# A nanobody against a YcfA-like protein

The surface this nanobody covers at the outset is made of parts of two helices, a neighbouring loop and the C-terminal leucine of its target, a YcfA-like protein from Prevotellaceae.

Target sequence: MAVNNFIVTFASSNEDKVFFKRTKIMKYSELYRKLKKAGCFLLRHGGRHDIWSNPANGKSAVVPRHGTGEVPQGTLKSIYQELGL

Starting nanobody: EVQLVESGGGLVEAGGSLRLSCVASGLTSPLNSMAWFRQVPGQEREFVSHINWVVDTTYYADSVKGRFTISRDNAKNAMYLQMNELKPDDTAVYYCAAVTRTPRDPYSPEGYSFWGQGTQVTVSS

Here is the predicted structure of the unmutated complex.
């Protein structure tokens, strides 16, 4: 019951519009720092991607390794969703 | 001692608006997340909205999506809930909740360590 509500809330919220209005560009280096601050950690290095884990909920996400690169808004949202942030 | 203080509740006619505030004080660790829950007597607390204090993501229960907006003021450790197009079914005591570590389930009351006393919202038809 509650699981479906969480998923639907995630998919269709007004936060998408708020994201667009903010227009701040986040670099991957900042994303990595925020993931650590949010309690996530780098679980494993891959080729061009790393696996990050959220130990509080057991979720993980594949995160590109691009230090100075800019994070597309859709990629940022997907990474946060996959980690349960 | 950590304290969460809600304000802004009251009586409003259906279709009206209210703005709830919650201010956190006495924190010894940085906030991770804050949320609004609501409760009708005889029922369990129901998730309303959540904001992650670290990454600024927000989430809403389906029943309030599009009508309610959660926001924050980091400098004041304050969270707000703008409630528009209120319906009689929104009548409840609204609780502010907070936690200083990543919750396993941010949509469950068990994910939160600190709670306010609640503020009554009553929507008349």
């Amino acid at each position: 019951m509650a699981v479906n509500n969480f998923i639907v809330t995630f998919a269709s919220s007004n936060e998408d519009k708020v994201f667009f209005k903010r227009t701040k560009i986040m670099k991957y280096s900042e994303l990595y720092r925020k993931l650590k601050k949010a309690g996530c950690f780098l679980l494993r290095h891959g080729g061009r991607h790393d696996i990050w884990s959220n130990p509080a909920n057991g979720k993980s996400a594949v995160v590109p390794r691009h230090g100075t690169g800019e994070v597309p808004q859709g990629t940022l949202k997907s990474i946060y969703q996959e980690l349960g942030l | 001692e950590v304290q969460l203080v809600e304000s802004g509740g009251g009586l409003v006619e259906a279709g009206g608006s209210l703005r709830l505030s919650c201010v956190a004080s006495g924190l010894t660790s940085p906030l991770n997340s804050m949320a609004w829950f609501r409760q009708v007597p005889g029922q369990e607390r129901e998730f309303v909205s959540h904001i992650n204090w670290v990454v600024d993501t927000t989430y809403y229960a389906d029943s309030v999506k599009g009508r309610f907006t959660i926001s924050r003021d980091n400098a004041k450790n304050a969270m707000y809930l703008q409630m528009n197009e209120l319906k009689p079914d929104d009548t409840a005591v609204y609780y502010c909740a907070a936690v200083t570590r990543t919750p396993r389930d941010p949509y469950s009351p068990e994910g939160y360590s600190f709670w306010g006393q609640g503020t009554q919202v009553t929507v008349s038809s």

Residues are numbered sequentially along each chain, not by an antibody scheme. The binder's CDR2 supplies most of the initial contacts: Val54 rests on target Lys37 and Ala38, while Val55, Thr57 and Tyr59 gather around target Tyr80 and Leu85. CDR3 reaches target Ala38 and Ala56.

Nothing here is measured in a laboratory: both structures and outcomes are computed predictions. Each candidate is made from the best design so far, the incumbent, and compared with it.

## CDR2 at the target's C-terminus

The first candidate carries Thr57Lys. The threonine lies against target Tyr80 and hydrogen-bonds to the backbone of target Leu85. Predicted binding is greatly reduced, and the starting design stays. The variant cannot be placed reliably on the target, so its contacts are unknown, but a long, charged lysine probably fits poorly where a short, branched side chain combines packing with a hydrogen bond.

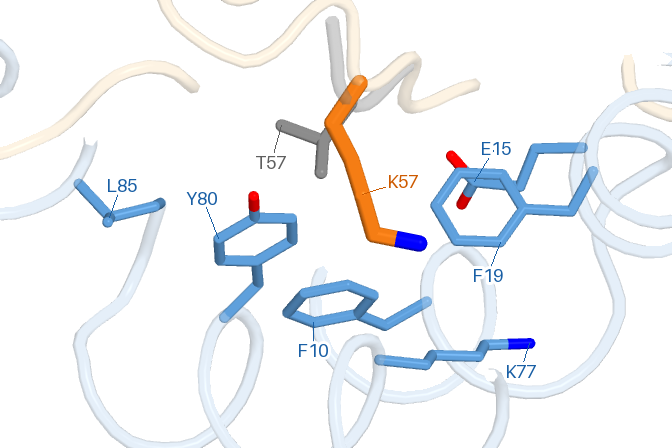
Thr57Lys laid onto the earlier pose, with the old side chain gray, the new one orange and target residues, including Tyr80 and Leu85, blue. Here and below, any dashes link polar atoms that lie close in one sampled model; a bond that most other predictions lack is treated as absent in the text.

Thr58Ser/Tyr59Phe alters the next two positions. Thr58 has no steady partner, whereas Tyr59 leans on target Leu85 and hydrogen-bonds to its backbone. This candidate scores far below the incumbent and likewise has no dependable pose. Loss of the tyrosine hydroxyl is a plausible cause, although the two mutations are not separated.

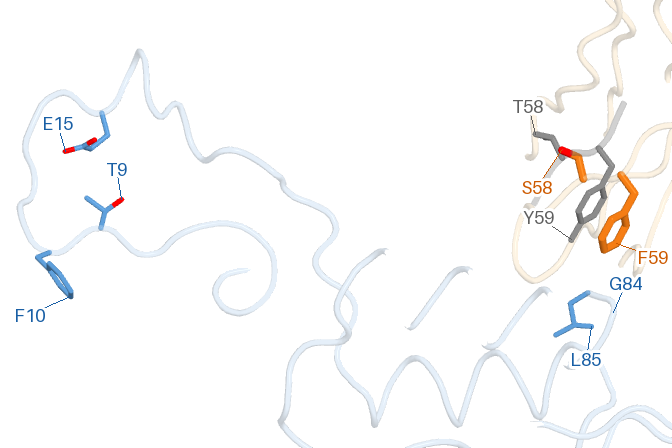
Thr58Ser/Tyr59Phe, with target residues including Gly84 and Leu85.

## CDR1 and CDR2 near the end of a helix

Asn32Gln lengthens a CDR1 side chain that only grazes target Ala38. The modelled interaction gets stronger, and this candidate becomes the incumbent. The binder shifts, and Gln32 hydrogen-bonds to the backbone of target Lys37. Carbonyls at the end of a helix often lack partners, and the extra methylene probably lets the amide reach one.

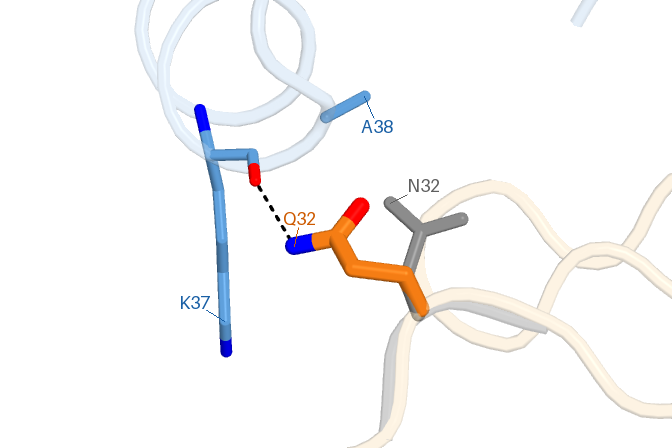
Asn32Gln beside target Lys37 and Ala38, with the earlier binder laid onto the new pose.

Next door, Ser33Ala removes a hydroxyl that makes no lasting contact with the target. Predicted binding is essentially unchanged, so serine stays. Alanine finds no partner either, suggesting that the hydroxyl matters little to the interface.

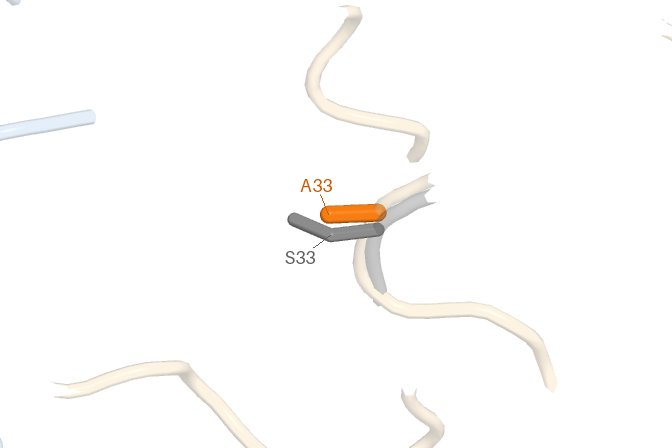
Ser33Ala, with no target residue near enough to draw.

In CDR2, Asn52His replaces a residue that lightly brushes target Leu85. The candidate is predicted to bind worse and is set aside. Histidine presses against target Ala38 and Leu85, and in the altered pose binder Val54 meets target Lys34. The ring may push the binder out of a more favorable seat, since the added contacts do not themselves explain the loss.

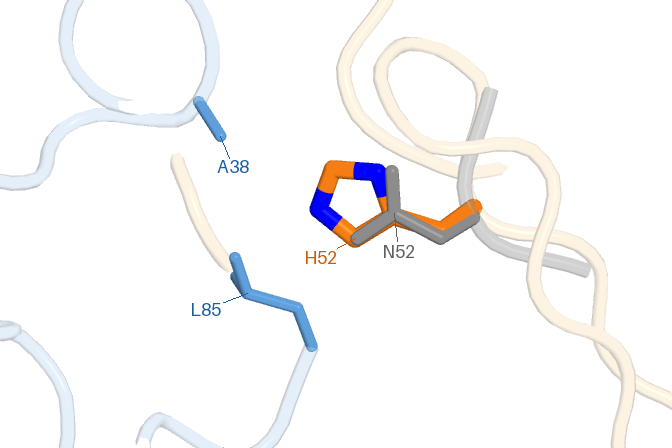
Asn52His with target Ala38 and Leu85.

Gln32Trp exchanges the amide bonded to the backbone of target Lys37 for an indole. The modelled interaction gets much weaker, and glutamine is retained. The pose moves, with tryptophan lying on target Ala38 and hydrogen-bonding to that residue's backbone instead. Taken together, the variants at position 32 suggest a need for reach without bulk: asparagine seems too short and tryptophan too large.

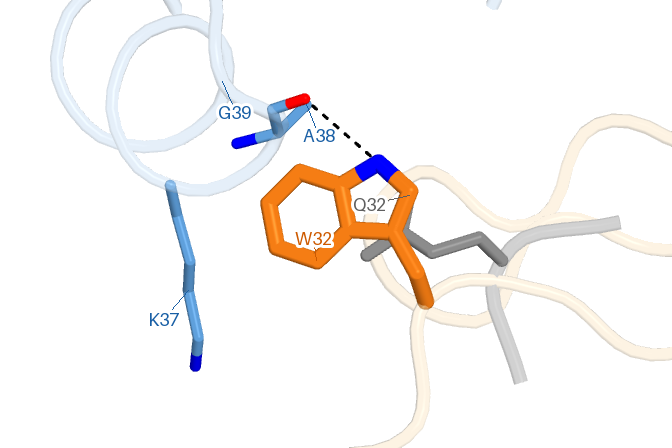
Gln32Trp with target Lys37, Ala38 and Gly39.

## The CDR3 side of the interface

Pro103Asp/Arg104Pro changes two residues facing target Ala56, which the proline skims and the arginine rests against. Predicted binding falls sharply, and the pair is dropped. No trustworthy pose emerges. Moving a proline could reshape CDR3, and the local charge also turns from positive to negative, but neither mutation can be blamed individually.

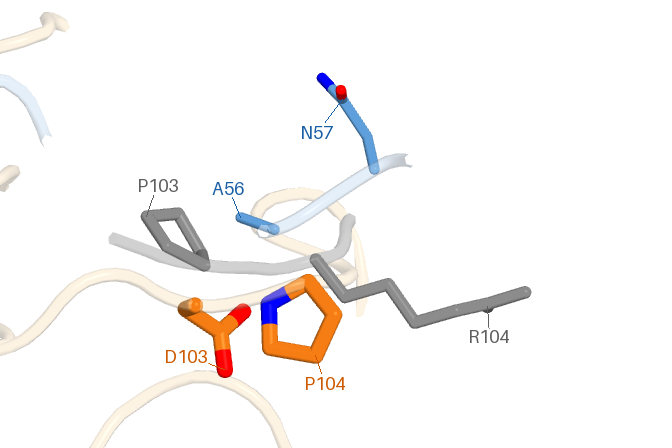
Pro103Asp/Arg104Pro near target Ala56 and Asn57.

Thr102Asn/Pro106Lys acts on the same loop. Thr102 hydrogen-bonds to the backbone of target Ala38 and touches target Ala56, while Pro106 has no regular contact. The candidate scores above the incumbent, and both mutations are carried forward alongside Gln32. In a shifted pose, Asn102 keeps the hydrogen bond but leaves target Ala56, and Lys106 bonds to the backbone of target Gly84. Lysine's long reach to a new anchor may explain the gain, though the asparagine or a loop freed of a proline could also contribute.

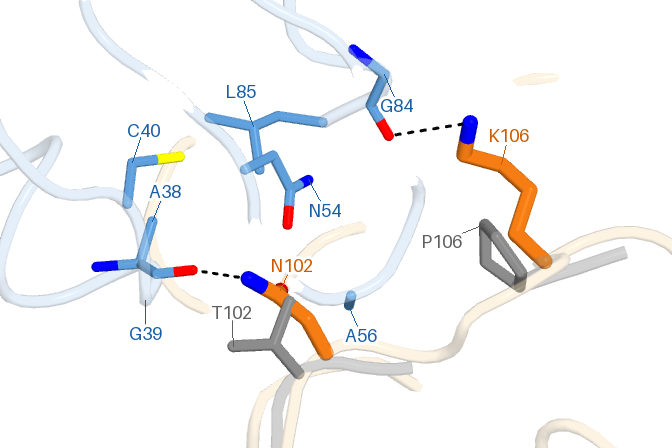
Thr102Asn/Pro106Lys among target residues including Ala38, Ala56 and Gly84.

## The CDR2 edge and the surrounding loops

Thr58Ala trims a CDR2 residue that has no consistent contact with the target. Predicted binding is improved, making this the new incumbent. The pose adjusts, and the backbone of Ala58 hydrogen-bonds to the backbone of target Phe19. On either side, binder Thr57 now packs against target Val18 and Phe20, and binder Tyr59 against target Val18. Because the new bond uses no side-chain atoms, alanine probably helps by letting the two main chains approach each other.

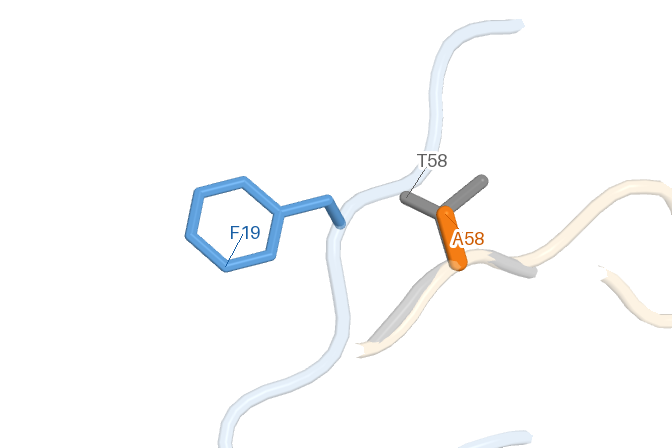
Thr58Ala beside target Phe19, with the earlier binder laid onto the new pose.

Tyr59Trp/Pro103Thr pairs mutations in CDR2 and CDR3. By now Tyr59 lies against target Asp16, Lys17, Val18 and Leu85, still bonding to the backbone of the last, while Pro103 just reaches target Ala56. The candidate is predicted to bind far worse and is discarded. Yet tryptophan keeps the tyrosine's contacts and adds target Gln81 and Gly84, Thr103 remains marginal, and binder Asn102 gains target Ala56. These contacts do not explain the drop. Crowding by the indole or loss of proline's rigidity could be responsible.

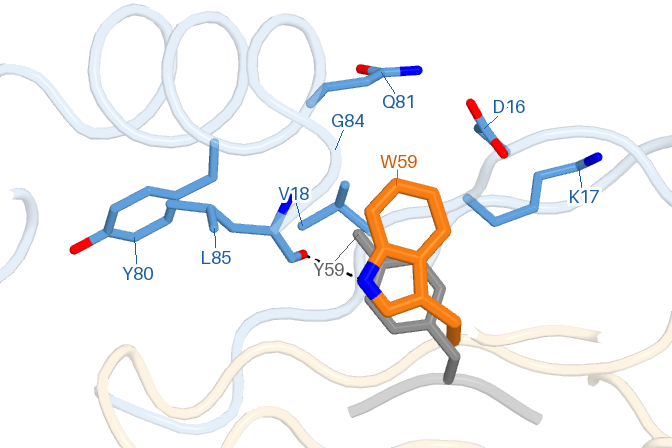
Tyr59Trp with target residues including Asp16, Val18, Gln81 and Leu85.

Ser29Glu puts a negative charge in CDR1, in place of a serine with no stable target partner. The candidate scores about level with the incumbent and is not adopted. Glutamate also stays clear of the target, presumably in solvent.

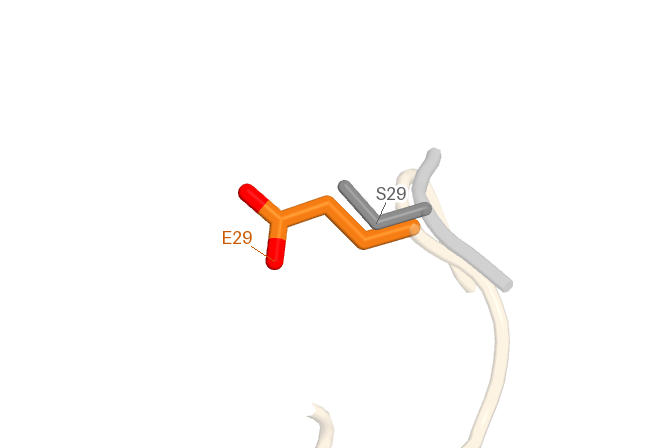
Ser29Glu, with no target residue within drawing range.

Asp56Tyr replaces a CDR2 aspartate that makes only glancing contact with target Phe19, Phe20 and Lys21. The modelled interaction gets weaker, so aspartate remains. The binder moves, leaving tyrosine loosely beside target Ile7, Thr9 and Lys34. Binder Ala58 loses its backbone bond to target Phe19, Thr57 its packing against target Phe20, and Asn52 its packing against target Leu85. A residue with little contact of its own can apparently matter by allowing its neighbours to sit well.

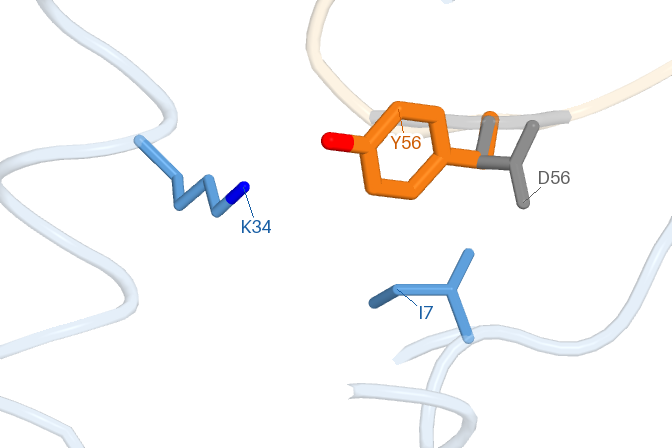
Asp56Tyr with target Ile7 and Lys34, the earlier binder laid onto the new pose.

In CDR3, Val99Thr swaps a methyl for a hydroxyl on a residue that does not steadily engage the target. Predicted binding holds about even, and valine is kept. Threonine makes no steady contact either, which probably explains the tolerance. Binder Asn102 and Arg104 settle against target Ala56 without evident benefit.

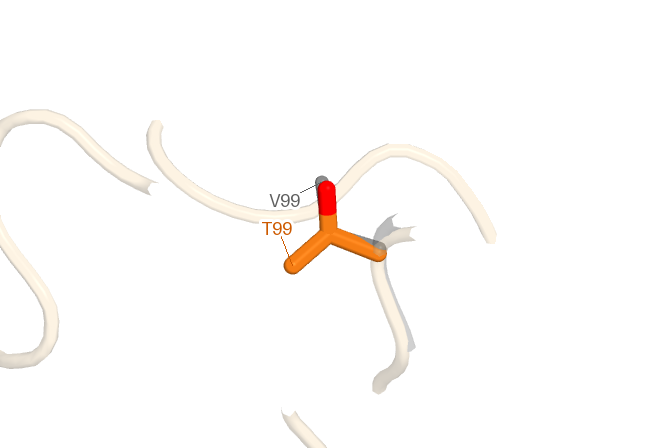
Val99Thr, with no target residue close enough to show.

Ser29Glu/Ser113Asp makes acids of two serines, in CDR1 and CDR3, that both lack a lasting target contact. The modelled interaction is about as strong as before, and the incumbent stands. Neither acid finds a partner, although binder Asn102 again touches target Ala56. Both charges are likely too far from the interface to matter.

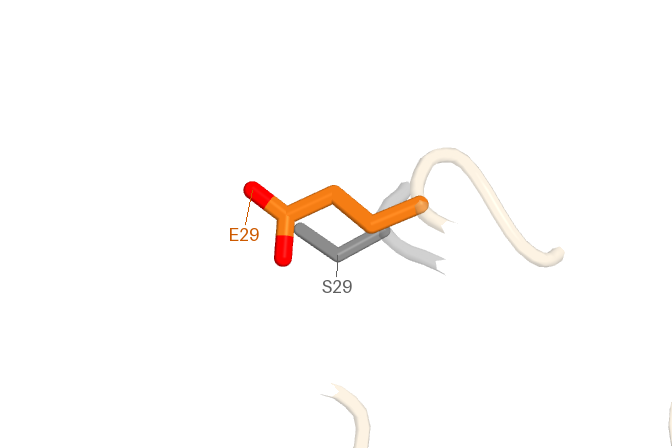
Ser29Glu from the paired mutations, with no target residue near enough to appear.

Asp56Trp puts a larger ring in place of the binder aspartate that skirts target Phe19, Phe20 and Lys21. This candidate scores below the incumbent and is not kept. In a changed pose, tryptophan lies along target Asn5, Phe6 and Ile7, and the backbones of binder Trp56 and Ala58 both bond to that of target Val8. Binder Thr57 trades target Val18 and Phe20 for Val8 and Phe10, while binder Asn52 loses target Leu85. Both aromatics tried here seem to draw in the target's N-terminal segment at the expense of a better arrangement.

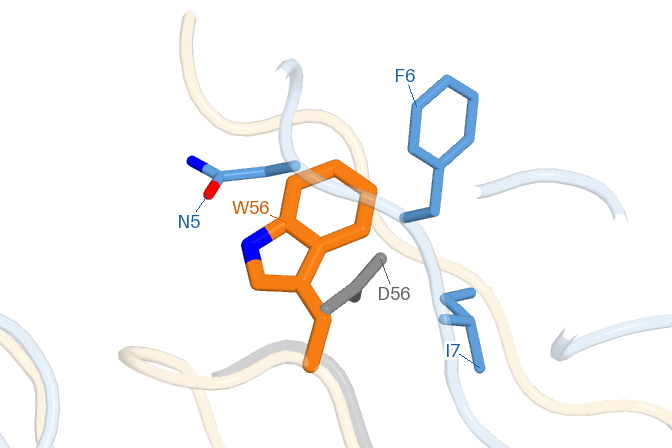
Asp56Trp with target Asn5, Phe6 and Ile7, the earlier binder laid onto the new pose.

Ser113Asp now appears alone, at the CDR3 serine with no regular partner. Predicted binding shows no real change, and serine stays. The aspartate remains off the interface, the likely reason it has so little effect. Elsewhere, binder Asn102 and Arg104 contact target Ala56, and Asn102 loses its bond to target Ala38, so that bond may be replaceable.

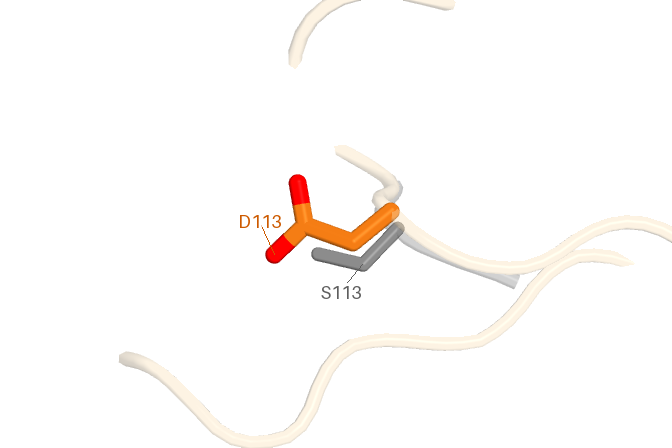
Ser113Asp, with no target residue close enough to draw.

Ser33Ala returns on the current incumbent, where the serine still has no steady hold on the target. The two designs score about the same, and the mutation is left out. Alanine again makes no lasting contact, while binder Asn102 picks up target Ala56. The hydroxyl appears dispensable in this pose too.

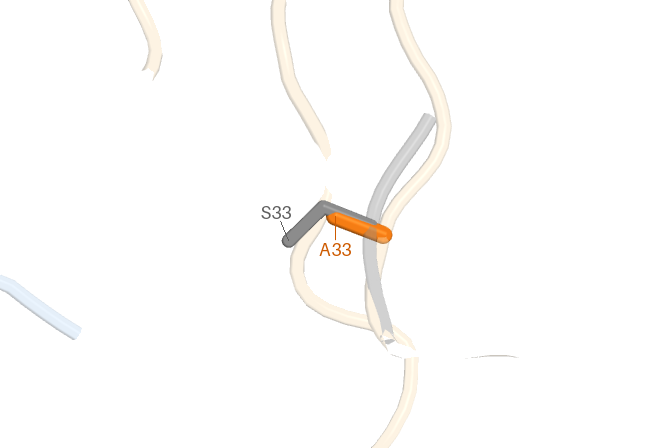
Ser33Ala in the later background, with no target residue in drawing range.

## The interface as a whole

The best design carries Asn32Gln/Thr58Ala/Thr102Asn/Pro106Lys. It is predicted to bind far better than the starting nanobody, and its interface is modelled with confidence.

Final nanobody: EVQLVESGGGLVEAGGSLRLSCVASGLTSPLQSMAWFRQVPGQEREFVSHINWVVDTAYYADSVKGRFTISRDNAKNAMYLQMNELKPDDTAVYYCAAVTRNPRDKYSPEGYSFWGQGTQVTVSS

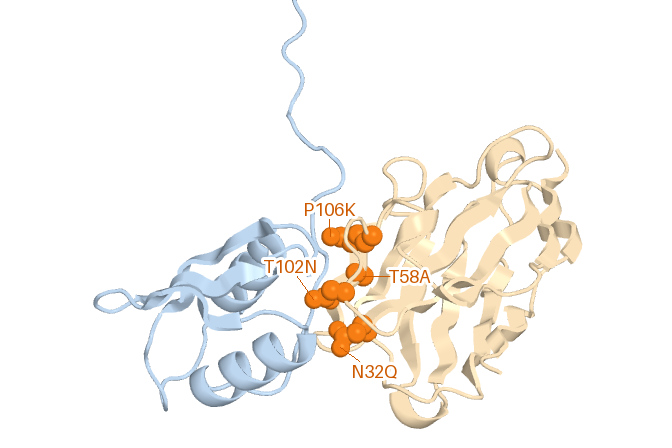
The final complex, with the target pale blue, the binder pale orange and side chains that differ from the start as orange spheres.

The predictions favor a binder that combines compact hydrophobic packing with hydrogen bonds to the target's exposed backbone. CDR2 carries the core. Its Val54 covers target Lys37 and Ala38, Val55 and Thr57 cover target Tyr80, and Thr57 and Tyr59 bond to the backbone of target Leu85. A small alanine at binder position 58 suits backbone pairing with target Phe19, which framework Tyr60 also touches.

Around this core, the favored design uses slender polar side chains: Gln32, Asn102 and Lys106 reach the backbones of target Lys37, Ala38 and Gly84, respectively, although Asn102 and Lys106 are tested only together. Binder Tyr107 adds a hydrogen bond to target Asp16.

The predictions disfavor lysine at binder position 57 and bulky rings at 32, 52 and 56, where glutamine, asparagine and aspartate, respectively, fare better. They also support keeping binder Tyr59, Pro103 and Arg104, though that evidence comes only from paired mutations. The changes tried at 29, 33, 99 and 113 make little difference. On this surface, the modelled interaction tends to benefit more from side chains that fit and reach the backbone than from larger ones that simply touch more residues.